# Reshaping a minibinder against a bacterial DUF4258 protein

The target is a bacterial DUF4258 domain-containing protein, or possibly one domain of it: MTTTRYFDEQVLRKRPYLTIDLCLGVIAKPVRTEIRDDGRVRHLGTVTLPNEDRPRILRVVTLEDRTTIHNAFVDRTFREDAP

The starting design is a helical minibinder of 94 residues: MSEKEFKKFYKFVEENYDVSEVIINLIKRGDLDLARRFLELLDEDKRTEFMAAIFEKFGVEGLIKVLNILKDNEEAFEKFLKIAIKIVENALSQ

Computed backbone of the complex, before any changes:
């Protein structure tokens, strides 16, 4: 398992709800996967955040190897069955 | 500052700082032209990340403020508008 310097130094510091385990769970069982033009991969999946009882969609962005985590955030735009 | 020079400056900021917070601070200070230039360079992930942060902190009024900053750039305006619509639709469904 690997992460980028950006993930370690910026993303994890500014988003205390994130753990590597949450991101790995999304990568392992995404509800949606998209390949960016630059080869990075978006993985969207359902998570339950600490101190919340409703599920959220987490977007985890990896490098093209689909394993090196670069970014992650709560994706307020995605609905699994939206039109 | 030329577009080439600004893109280099943007990459420096993106690699070293939280670009969403930089843009929010620019808007708060009234530096709207500079905020617009940053907004125009965000990729889709960063646009989604940014608008979600704006909605969380400022609600619908914040989304409208960002759209107004972009009103003269049709391409950027449409990209951010689509995100804003999805955020509001998602919020209404909860």
């Amino acid at each position: 398992m690997t992460t980028t310097r950006y993930f370690d130094e910026q993303v994890l510091r500014k988003r205390p709800y994130l753990t590597i385990d949450l991101c790995l769970g999304v990568i392992a069982k995404p509800v949606r996967t998209e390949i960016r033009d630059d080869g990075r991969v978006r993985h969207l999946g359902t998570v339950t955040l600490p101190n919340e009882d409703r599920p959220r969609i987490l977007r985890v962005v990896t490098l093209e190897d689909r394993t090196t985590i670069h970014n992650a955030f709560v994706d307020r735009t995605f609905r699994e069955d939206a039109p | 500052m030329s577009e080439k020079e600004f893109k280099k400056f943007y990459k420096f900021v993106e690699e070293n700082y939280d670009v969403s917070e930089v843009i929010i601070n620019l808007i708060k200070r009234g530096d709207l032209d500079l905020a617009r230039r940053f907004l125009e360079l965000l990729d889709e992930d960063k646009r989604t990340e940014f608008m979600a942060a704006i909605f969380e902190k400022f609600g619908v009024e914040g989304l409208i403020k960002v759209l107004n900053i972009l009103k003269d750039n049709e391409e950027a305006f449409e990209k951010f508008l689509k995100i804003a619509i999805k955020i509001v639709e998602n919020a209404l469904s909860q």

The site on the target is rich in positive charge. A helix contributes Tyr6, Gln10 and Lys14, with Arg15 in a loop just beyond. Strands supply Arg36, Arg42, Arg56, Arg59, Asn71 and Phe73, and loops add Arg54 and the stretch from Asp75 to Arg79. The starting binder meets this surface with helix 4, helix 6 and the region around the end of helix 1.

Every structure and binding outcome here is a prediction, with no laboratory measurement behind it. In each round, a script makes substitutions in the baseline, the best design so far, and the variant is compared with that baseline.

## Round 1: Glu14Phe and Ala52Ser

With Glu14Phe and Ala52Ser, predicted affinity increases greatly. The binder's Ala52, on helix 4, already rests against target Arg76. Serine keeps that contact and adds a hydrogen bond to the arginine's backbone, and binder Phe55 also settles against Arg76. Position 14, on helix 1, only grazes target Tyr6 with either side chain.

A small hydroxyl beside an available backbone group is the more obvious explanation, though the paired test cannot assign credit. Both substitutions enter the baseline.

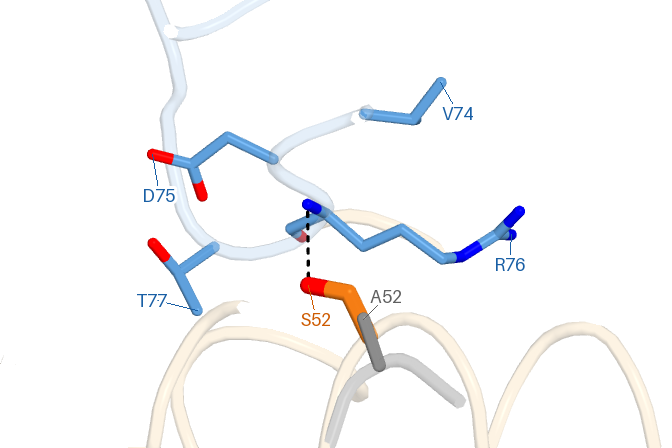
Ala52Ser beside target Val74, Asp75, Arg76 and Thr77, with the old side chain in gray, the new one in orange and target residues in blue. In every panel, a dashed line is a polar contact in that particular model; the text follows the consensus of the predictions, so the two can differ.

## Round 2: Glu49Gln and Glu56Gln

Glu49Gln and Glu56Gln bring a large decrease in predicted affinity, and the binder can no longer be placed reliably. In the baseline, its Glu49 forms a salt bridge with target Arg15, hydrogen-bonds to Asn71 and lies against Phe73. Its Glu56, further along helix 4, pairs with target Arg56 and Arg76.

Glutamine has nearly the shape of glutamate but no charge, so charge probably matters at one or both positions. The baseline stays.

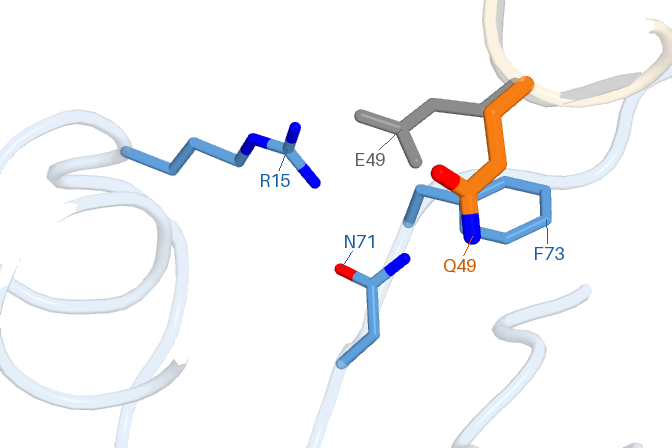
Glu49Gln near target Arg15, Asn71 and Phe73, with the variant laid onto the earlier design's pose.

## Round 3: Glu44Ile

Glu44Ile alone sharply decreases predicted affinity, leaving no dependable model of the complex. The binder's Glu44, early in helix 4, makes salt bridges with target Arg42 and Arg59. Isoleucine puts a branched hydrocarbon beside these charges. The cause may be a poorer electrostatic match or a disturbed start to the helix, rather than the loss of any particular pairing. Glu44 is retained.

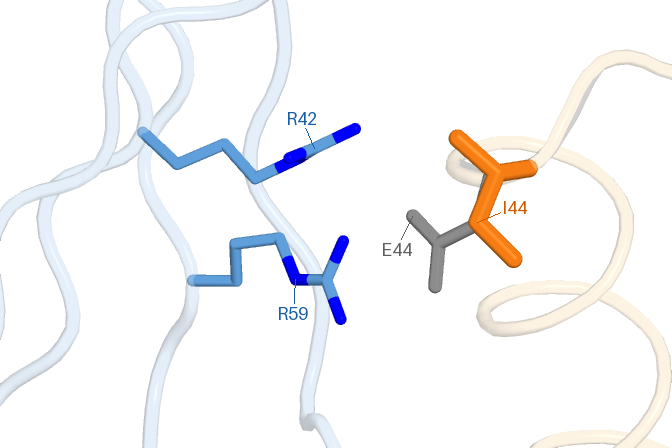
Glu44Ile near target Arg42 and Arg59, with the variant superimposed on the earlier design's pose.

## Round 4: Lys46Val and Thr48Tyr

After Lys46Val and Thr48Tyr, predicted affinity decreases steeply and the binding arrangement becomes uncertain. Both positions lie on helix 4. The binder's Lys46 had hydrogen-bonded to target Tyr6, which a valine side chain cannot do. Its Thr48 had nestled among target Arg59, Phe73 and Thr77, where a tyrosine ring may be too large. Either change could be responsible, and neither is kept.

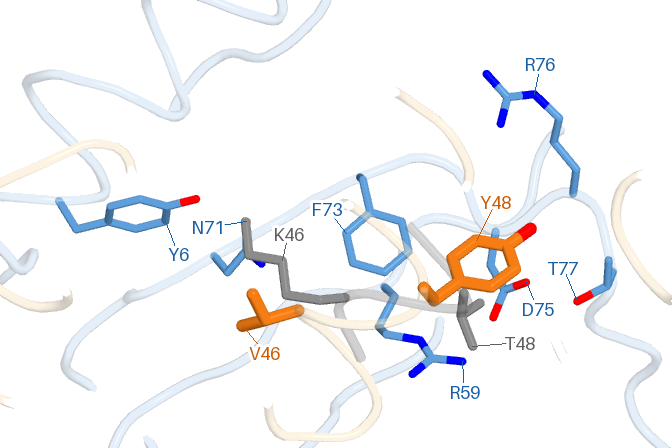
Thr48Tyr and Lys46Val with target Tyr6, Arg59, Asn71, Phe73, Arg76 and Thr77.

## Round 5: Ile83Val

Ile83Val leaves predicted affinity essentially unchanged. This binder position on helix 6 only brushes target Thr77, before and after. A few contacts shift elsewhere, but removing one carbon at the margin of the interface appears to matter little. The baseline keeps Ile83.

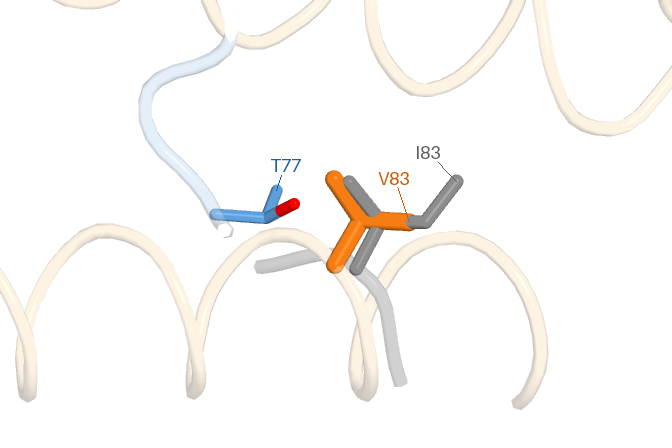
Ile83Val next to target Thr77.

## Round 6: Glu56Leu and Gln94His

The pair Glu56Leu and Gln94His produces a large decrease in predicted affinity, with no trustworthy placement of the binder. Leucine cannot reproduce the salt bridges from binder Glu56 to target Arg56 and Arg76. Gln94, the binder's last residue, had only a glancing contact with target Arg54. That makes the lost charge the likelier cause, although it is not tested alone. Both substitutions are dropped.

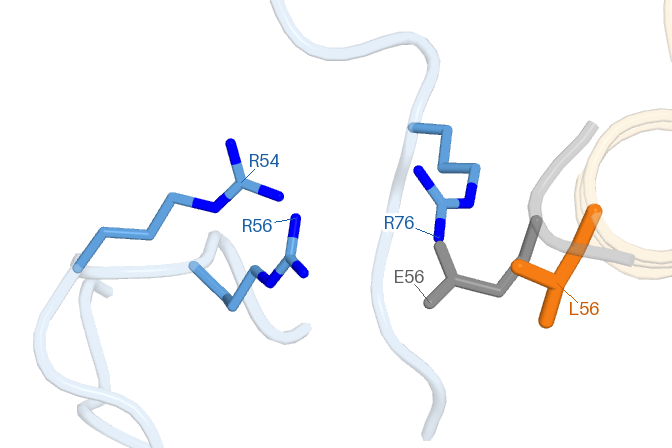
Glu56Leu with target Arg54, Arg56 and Arg76.

## Round 7: Thr48Asn and Glu49Gln

Predicted affinity decreases sharply with Thr48Asn and Glu49Gln, and the modelled complex is unreliable. At binder position 48, asparagine offers a polar amide where threonine's compact, branched side chain met target Phe73 and Thr77. At position 49, glutamine gives up the salt bridge to target Arg15.

Glu49Gln is shared with round 2, which casts suspicion on it, but each time it has had a companion. The baseline holds.

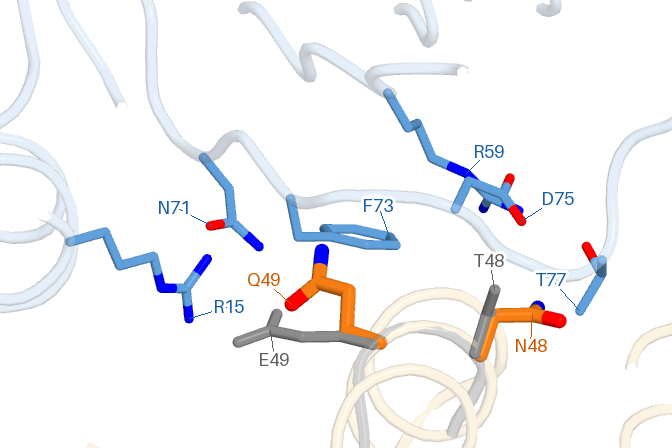
Thr48Asn and Glu49Gln near target Arg15, Arg59, Asn71, Phe73 and Thr77, with the variant laid onto the earlier design's pose.

## Round 8: Ser52Asn

Ser52Asn decreases predicted affinity. Like serine, the binder's new asparagine touches target Arg76 and hydrogen-bonds to its backbone, so the local contacts do not explain the result.

Further away, binder Asp18 trades its salt bridge with target Arg15 for one with Lys14, and binder Lys46 ends up near that same target lysine, a like charge. The larger side chain may nudge the binder into a less favorable position. Ser52 remains.

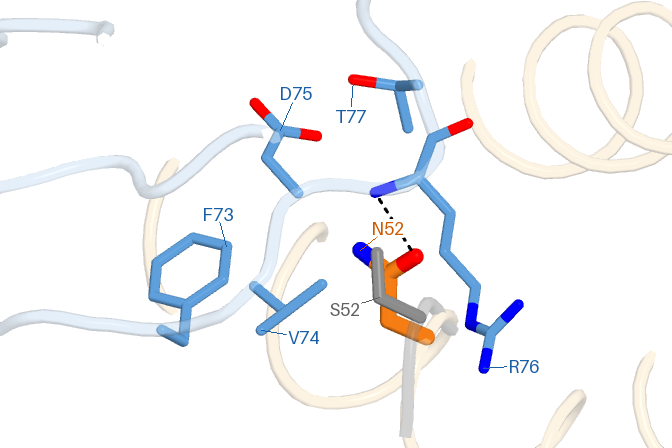
Ser52Asn alongside the target stretch from Phe73 to Thr77.

## Round 9: Asp18Leu and Ala53Asp

Asp18Leu with Ala53Asp increases predicted affinity. The binder's Asp18, in the loop after helix 1, had formed a salt bridge with target Arg15. Leucine instead lies against target Lys14 and Arg15, keeping the backbone hydrogen bond to Gln10. On helix 4, binder Ala53 had no consistent contact, and its aspartate replacement takes over the pairing with Arg15.

Lysine and arginine have hydrocarbon stems as well as charged tips, and this combination plausibly serves both. The gain comes even though binder Asp43 and Glu44 lose their salt bridges, so those pairings seem dispensable here. Both substitutions are carried forward.

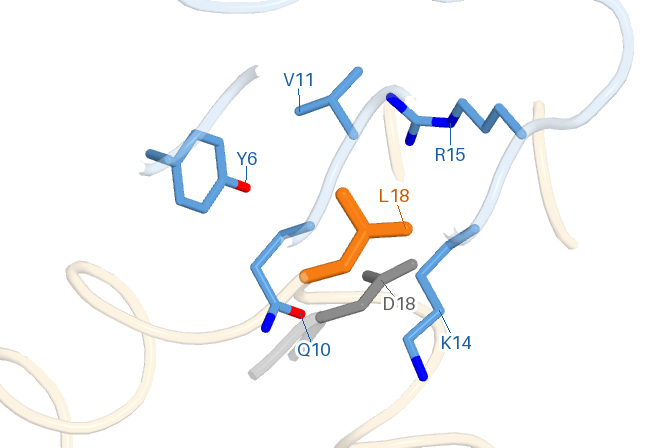
Asp18Leu among target Tyr6, Gln10, Val11, Lys14 and Arg15.

## Round 10: Glu49Tyr

Glu49Tyr causes a large decrease in predicted affinity. The binder's tyrosine still touches target Arg15 and Phe73, but a hydrogen bond replaces the salt bridge to Arg15, and the bond to Asn71 disappears. Binder Leu18 and Asp53 also lose their hold on Arg15.

The neutral ring seems to upset the whole arrangement around that arginine. Together with the glutamine variants, this suggests that position 49 needs its charge. Glu49 stays.

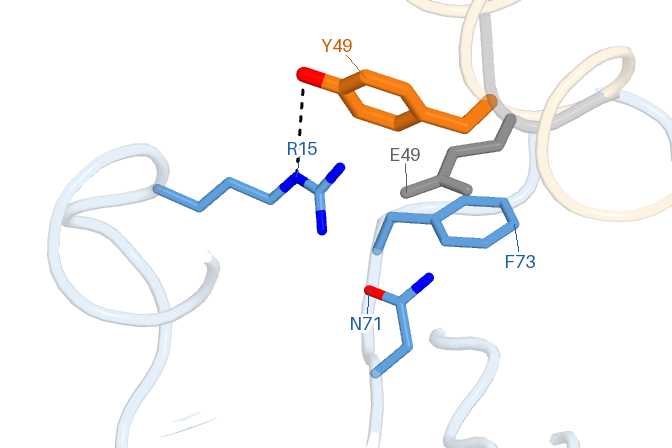
Glu49Tyr facing target Arg15, Asn71 and Phe73.

## Round 11: Glu56Asp

Predicted affinity increases with Glu56Asp. The binder's glutamate both leaned on target Arg76 and formed a salt bridge with it, while aspartate keeps just the salt bridge. Elsewhere, binder Leu18 gains contact with target Tyr6 and Gln10.

Unlike glutamine and leucine, aspartate preserves the negative charge. Its shorter side chain may pay less for being held still, or let the binder sit more snugly. Asp56 joins the baseline.

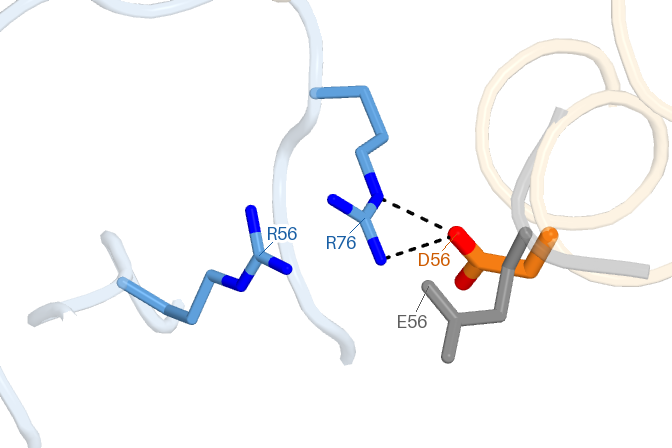
Glu56Asp near target Arg56 and Arg76.

## Round 12: Leu18Phe and Asp53Met

Leu18Phe and Asp53Met together decrease predicted affinity greatly. The binder's Leu18 had fitted among target Tyr6, Gln10, Val11, Lys14 and Arg15. Phenylalanine rests against only the last two, although its backbone hydrogen-bonds to Gln10. Binder Met53 finds no lasting partner, so the salt bridge from that position to target Arg15 is gone.

A poorly fitting ring, the missing charge or both could account for the loss. The baseline is unchanged.

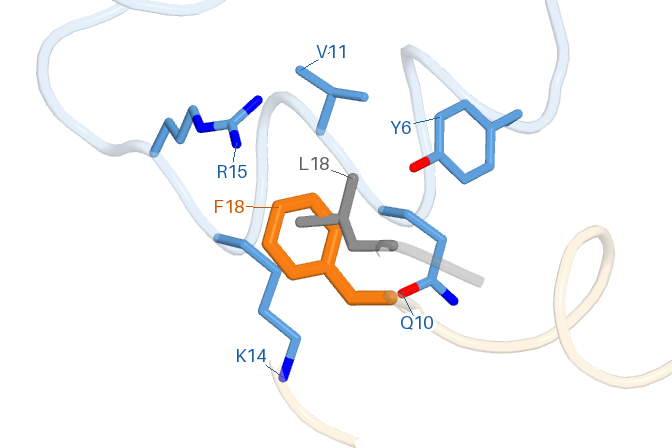
Leu18Phe among target Tyr6, Gln10, Val11, Lys14 and Arg15.

## Round 13: Phe14Glu and Thr48Val

Phe14Glu and Thr48Val yield an increase in predicted affinity. Binder position 14 returns to its original glutamate and still only skims target Tyr6. At position 48, valine keeps threonine's contacts with target Phe73 and Thr77. Binder Leu18 regains its backbone hydrogen bond to target Gln10 but loses some packing.

Valine swaps a hydroxyl for a methyl within the same shape, which may suit the neighboring aromatic ring. Glutamate adds negative charge near a positive target. The contacts cannot separate these possibilities, and both substitutions are adopted.

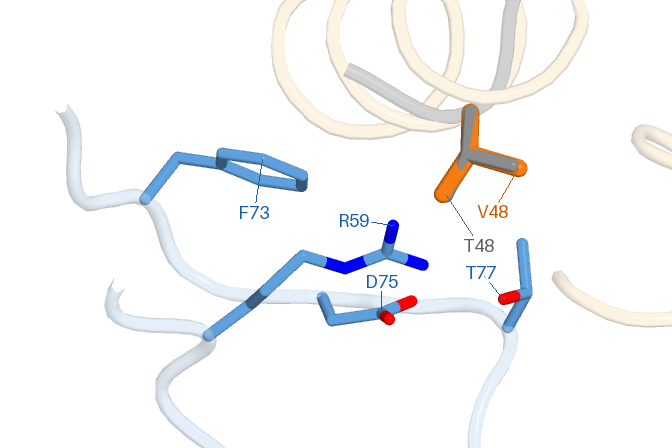
Thr48Val with target Arg59, Phe73, Asp75 and Thr77.

## Round 14: Glu15Asp and Ser52Phe

With Glu15Asp and Ser52Phe, predicted affinity decreases steeply and no convincing bound structure emerges. The binder's Glu15, on helix 1, had only a faint contact with target Tyr6, and aspartate keeps its charge. Phenylalanine at binder position 52 removes the hydroxyl and brings a large ring close to the backbone of target Arg76.

Crowding there would fit the asparagine result, though aspartate could also weaken helix 1. Neither substitution is kept.

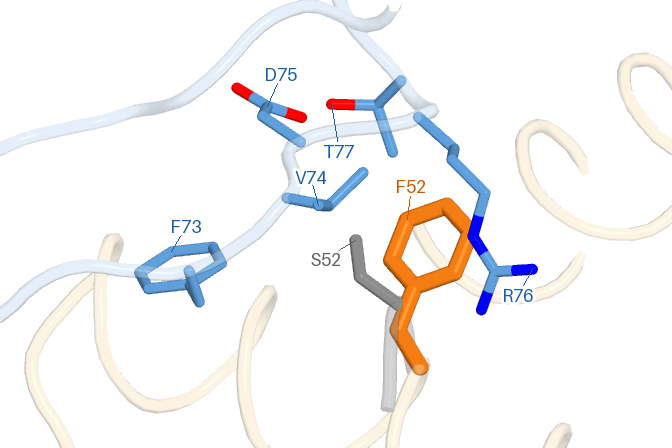
Ser52Phe beside the target stretch from Phe73 to Thr77.

## Round 15: Asp45Lys and Val48Phe

A large decrease in predicted affinity follows Asp45Lys and Val48Phe, and the binder's position is left in doubt. Its Asp45, on helix 4, had formed salt bridges with target Arg36, Arg42 and Arg59, and lysine would be expected to repel that cluster. Phenylalanine at binder position 48, like tyrosine earlier, may not fit against target Phe73 and Thr77. Either could be enough, and the baseline stands.

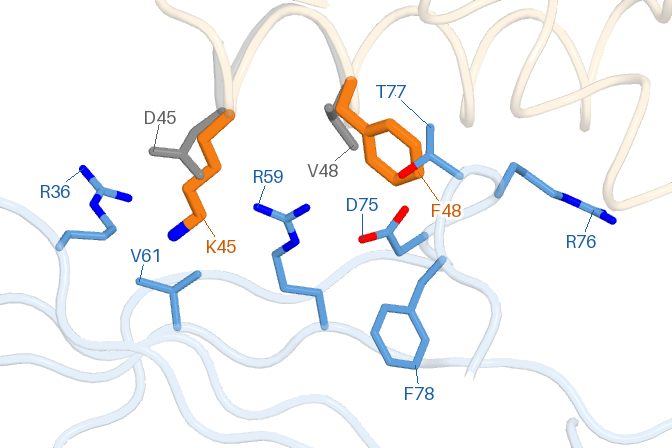
Asp45Lys and Val48Phe near target Arg36, Arg59, Arg76 and Thr77, with the variant superimposed on the earlier design's pose.

## Round 16: Tyr17Gly

Tyr17Gly greatly decreases predicted affinity. The binder's Tyr17 makes only slight contact with target Tyr6 and Gln10, and glycine even gains a backbone hydrogen bond to target Lys14. However, the neighboring binder residue Leu18 loses its bond to Gln10 and its packing against Lys14 and Arg15.

Tyrosine probably helps shape the loop that presents Leu18, a job that flexible glycine would do poorly. Tyr17 is retained.

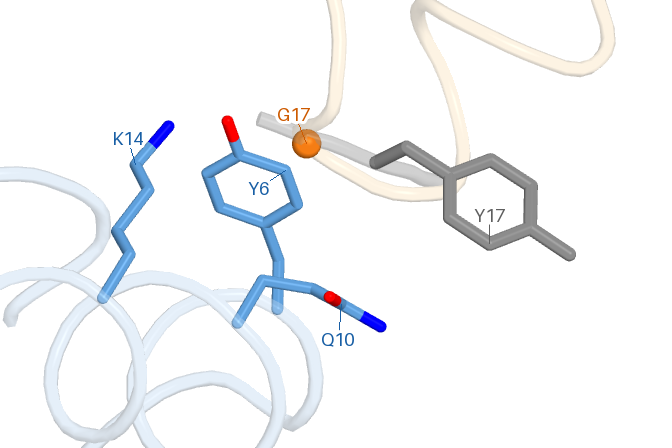
Tyr17Gly near target Tyr6, Gln10 and Lys14.

## Round 17: Glu15Tyr and Ile87Leu

Glu15Tyr and Ile87Leu lead to a large decrease in predicted affinity. The binder's Tyr15 is only loosely in touch with target Arg5 and Tyr6, while Leu87 on helix 6 meets target Arg76 and Thr77 as isoleucine did. Elsewhere, binder Leu18 and Asn90 lose hydrogen bonds involving target Gln10 and Phe78, respectively, while some other contacts form.

Lost negative charge or altered branching may shift the fit, but the contacts do not readily explain so large a drop. Both substitutions are discarded.

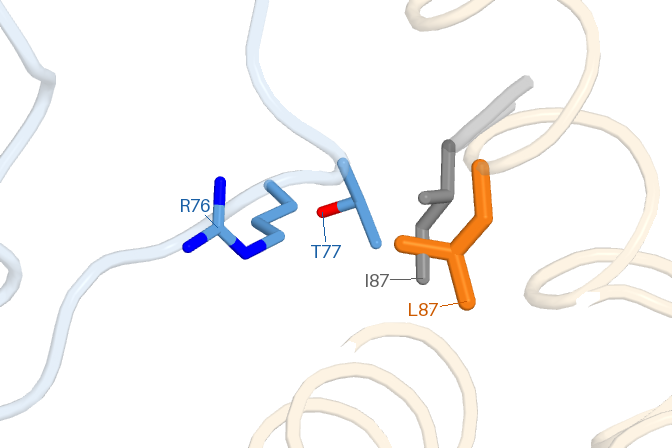
Ile87Leu against target Arg76 and Thr77.

## The final design

The best design overall comes from round 13: MSEKEFKKFYKFVEENYLVSEVIINLIKRGDLDLARRFLELLDEDKRVEFMSDIFDKFGVEGLIKVLNILKDNEEAFEKFLKIAIKIVENALSQ

It differs from the start by Asp18Leu, Thr48Val, Ala52Ser, Ala53Asp and Glu56Asp. Its predicted affinity is far higher, and its interface is modelled with confidence.

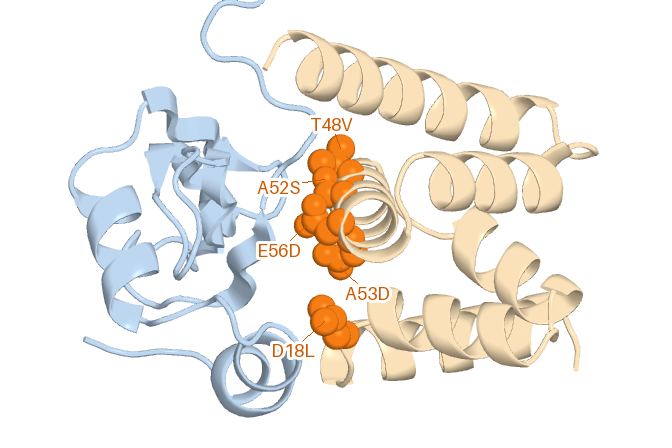
The whole final complex, with the target in pale blue, the binder in pale orange and the side chains that differ from the start as orange spheres.

## What this target wants from a binder

The predictions favor an acidic helix 4 facing the target's arginines. Binder Asp45 meets target Arg36, Arg42 and Arg59, binder Glu49 and Asp53 share target Arg15, and binder Asp56 pairs with target Arg76. Glu44 is also preferred over isoleucine, even though its salt bridges come and go.

Between these charges, compact side chains fare best: valine at binder position 48 against target Phe73 and Thr77, and serine at 52 beside the backbone of target Arg76.

On one flank, the models favor binder Leu18 against target Lys14 and Arg15, apparently supported by binder Tyr17. On the other, binder Lys86 and Ile87 rest against target Thr77, while binder Asn90 hydrogen-bonds along the target backbone from Arg76 to Phe78. Lys86 and Asn90 were never varied.

The predictions argue against neutralizing or reversing the acids of helix 4, placing aromatic rings at binder positions 18, 48, 49 or 52, and putting glycine at 17. Many of these changes were tested only in pairs, so the best-isolated lessons are to keep Tyr17, Glu44, Glu49 and Ser52, and to choose aspartate over glutamate at 56.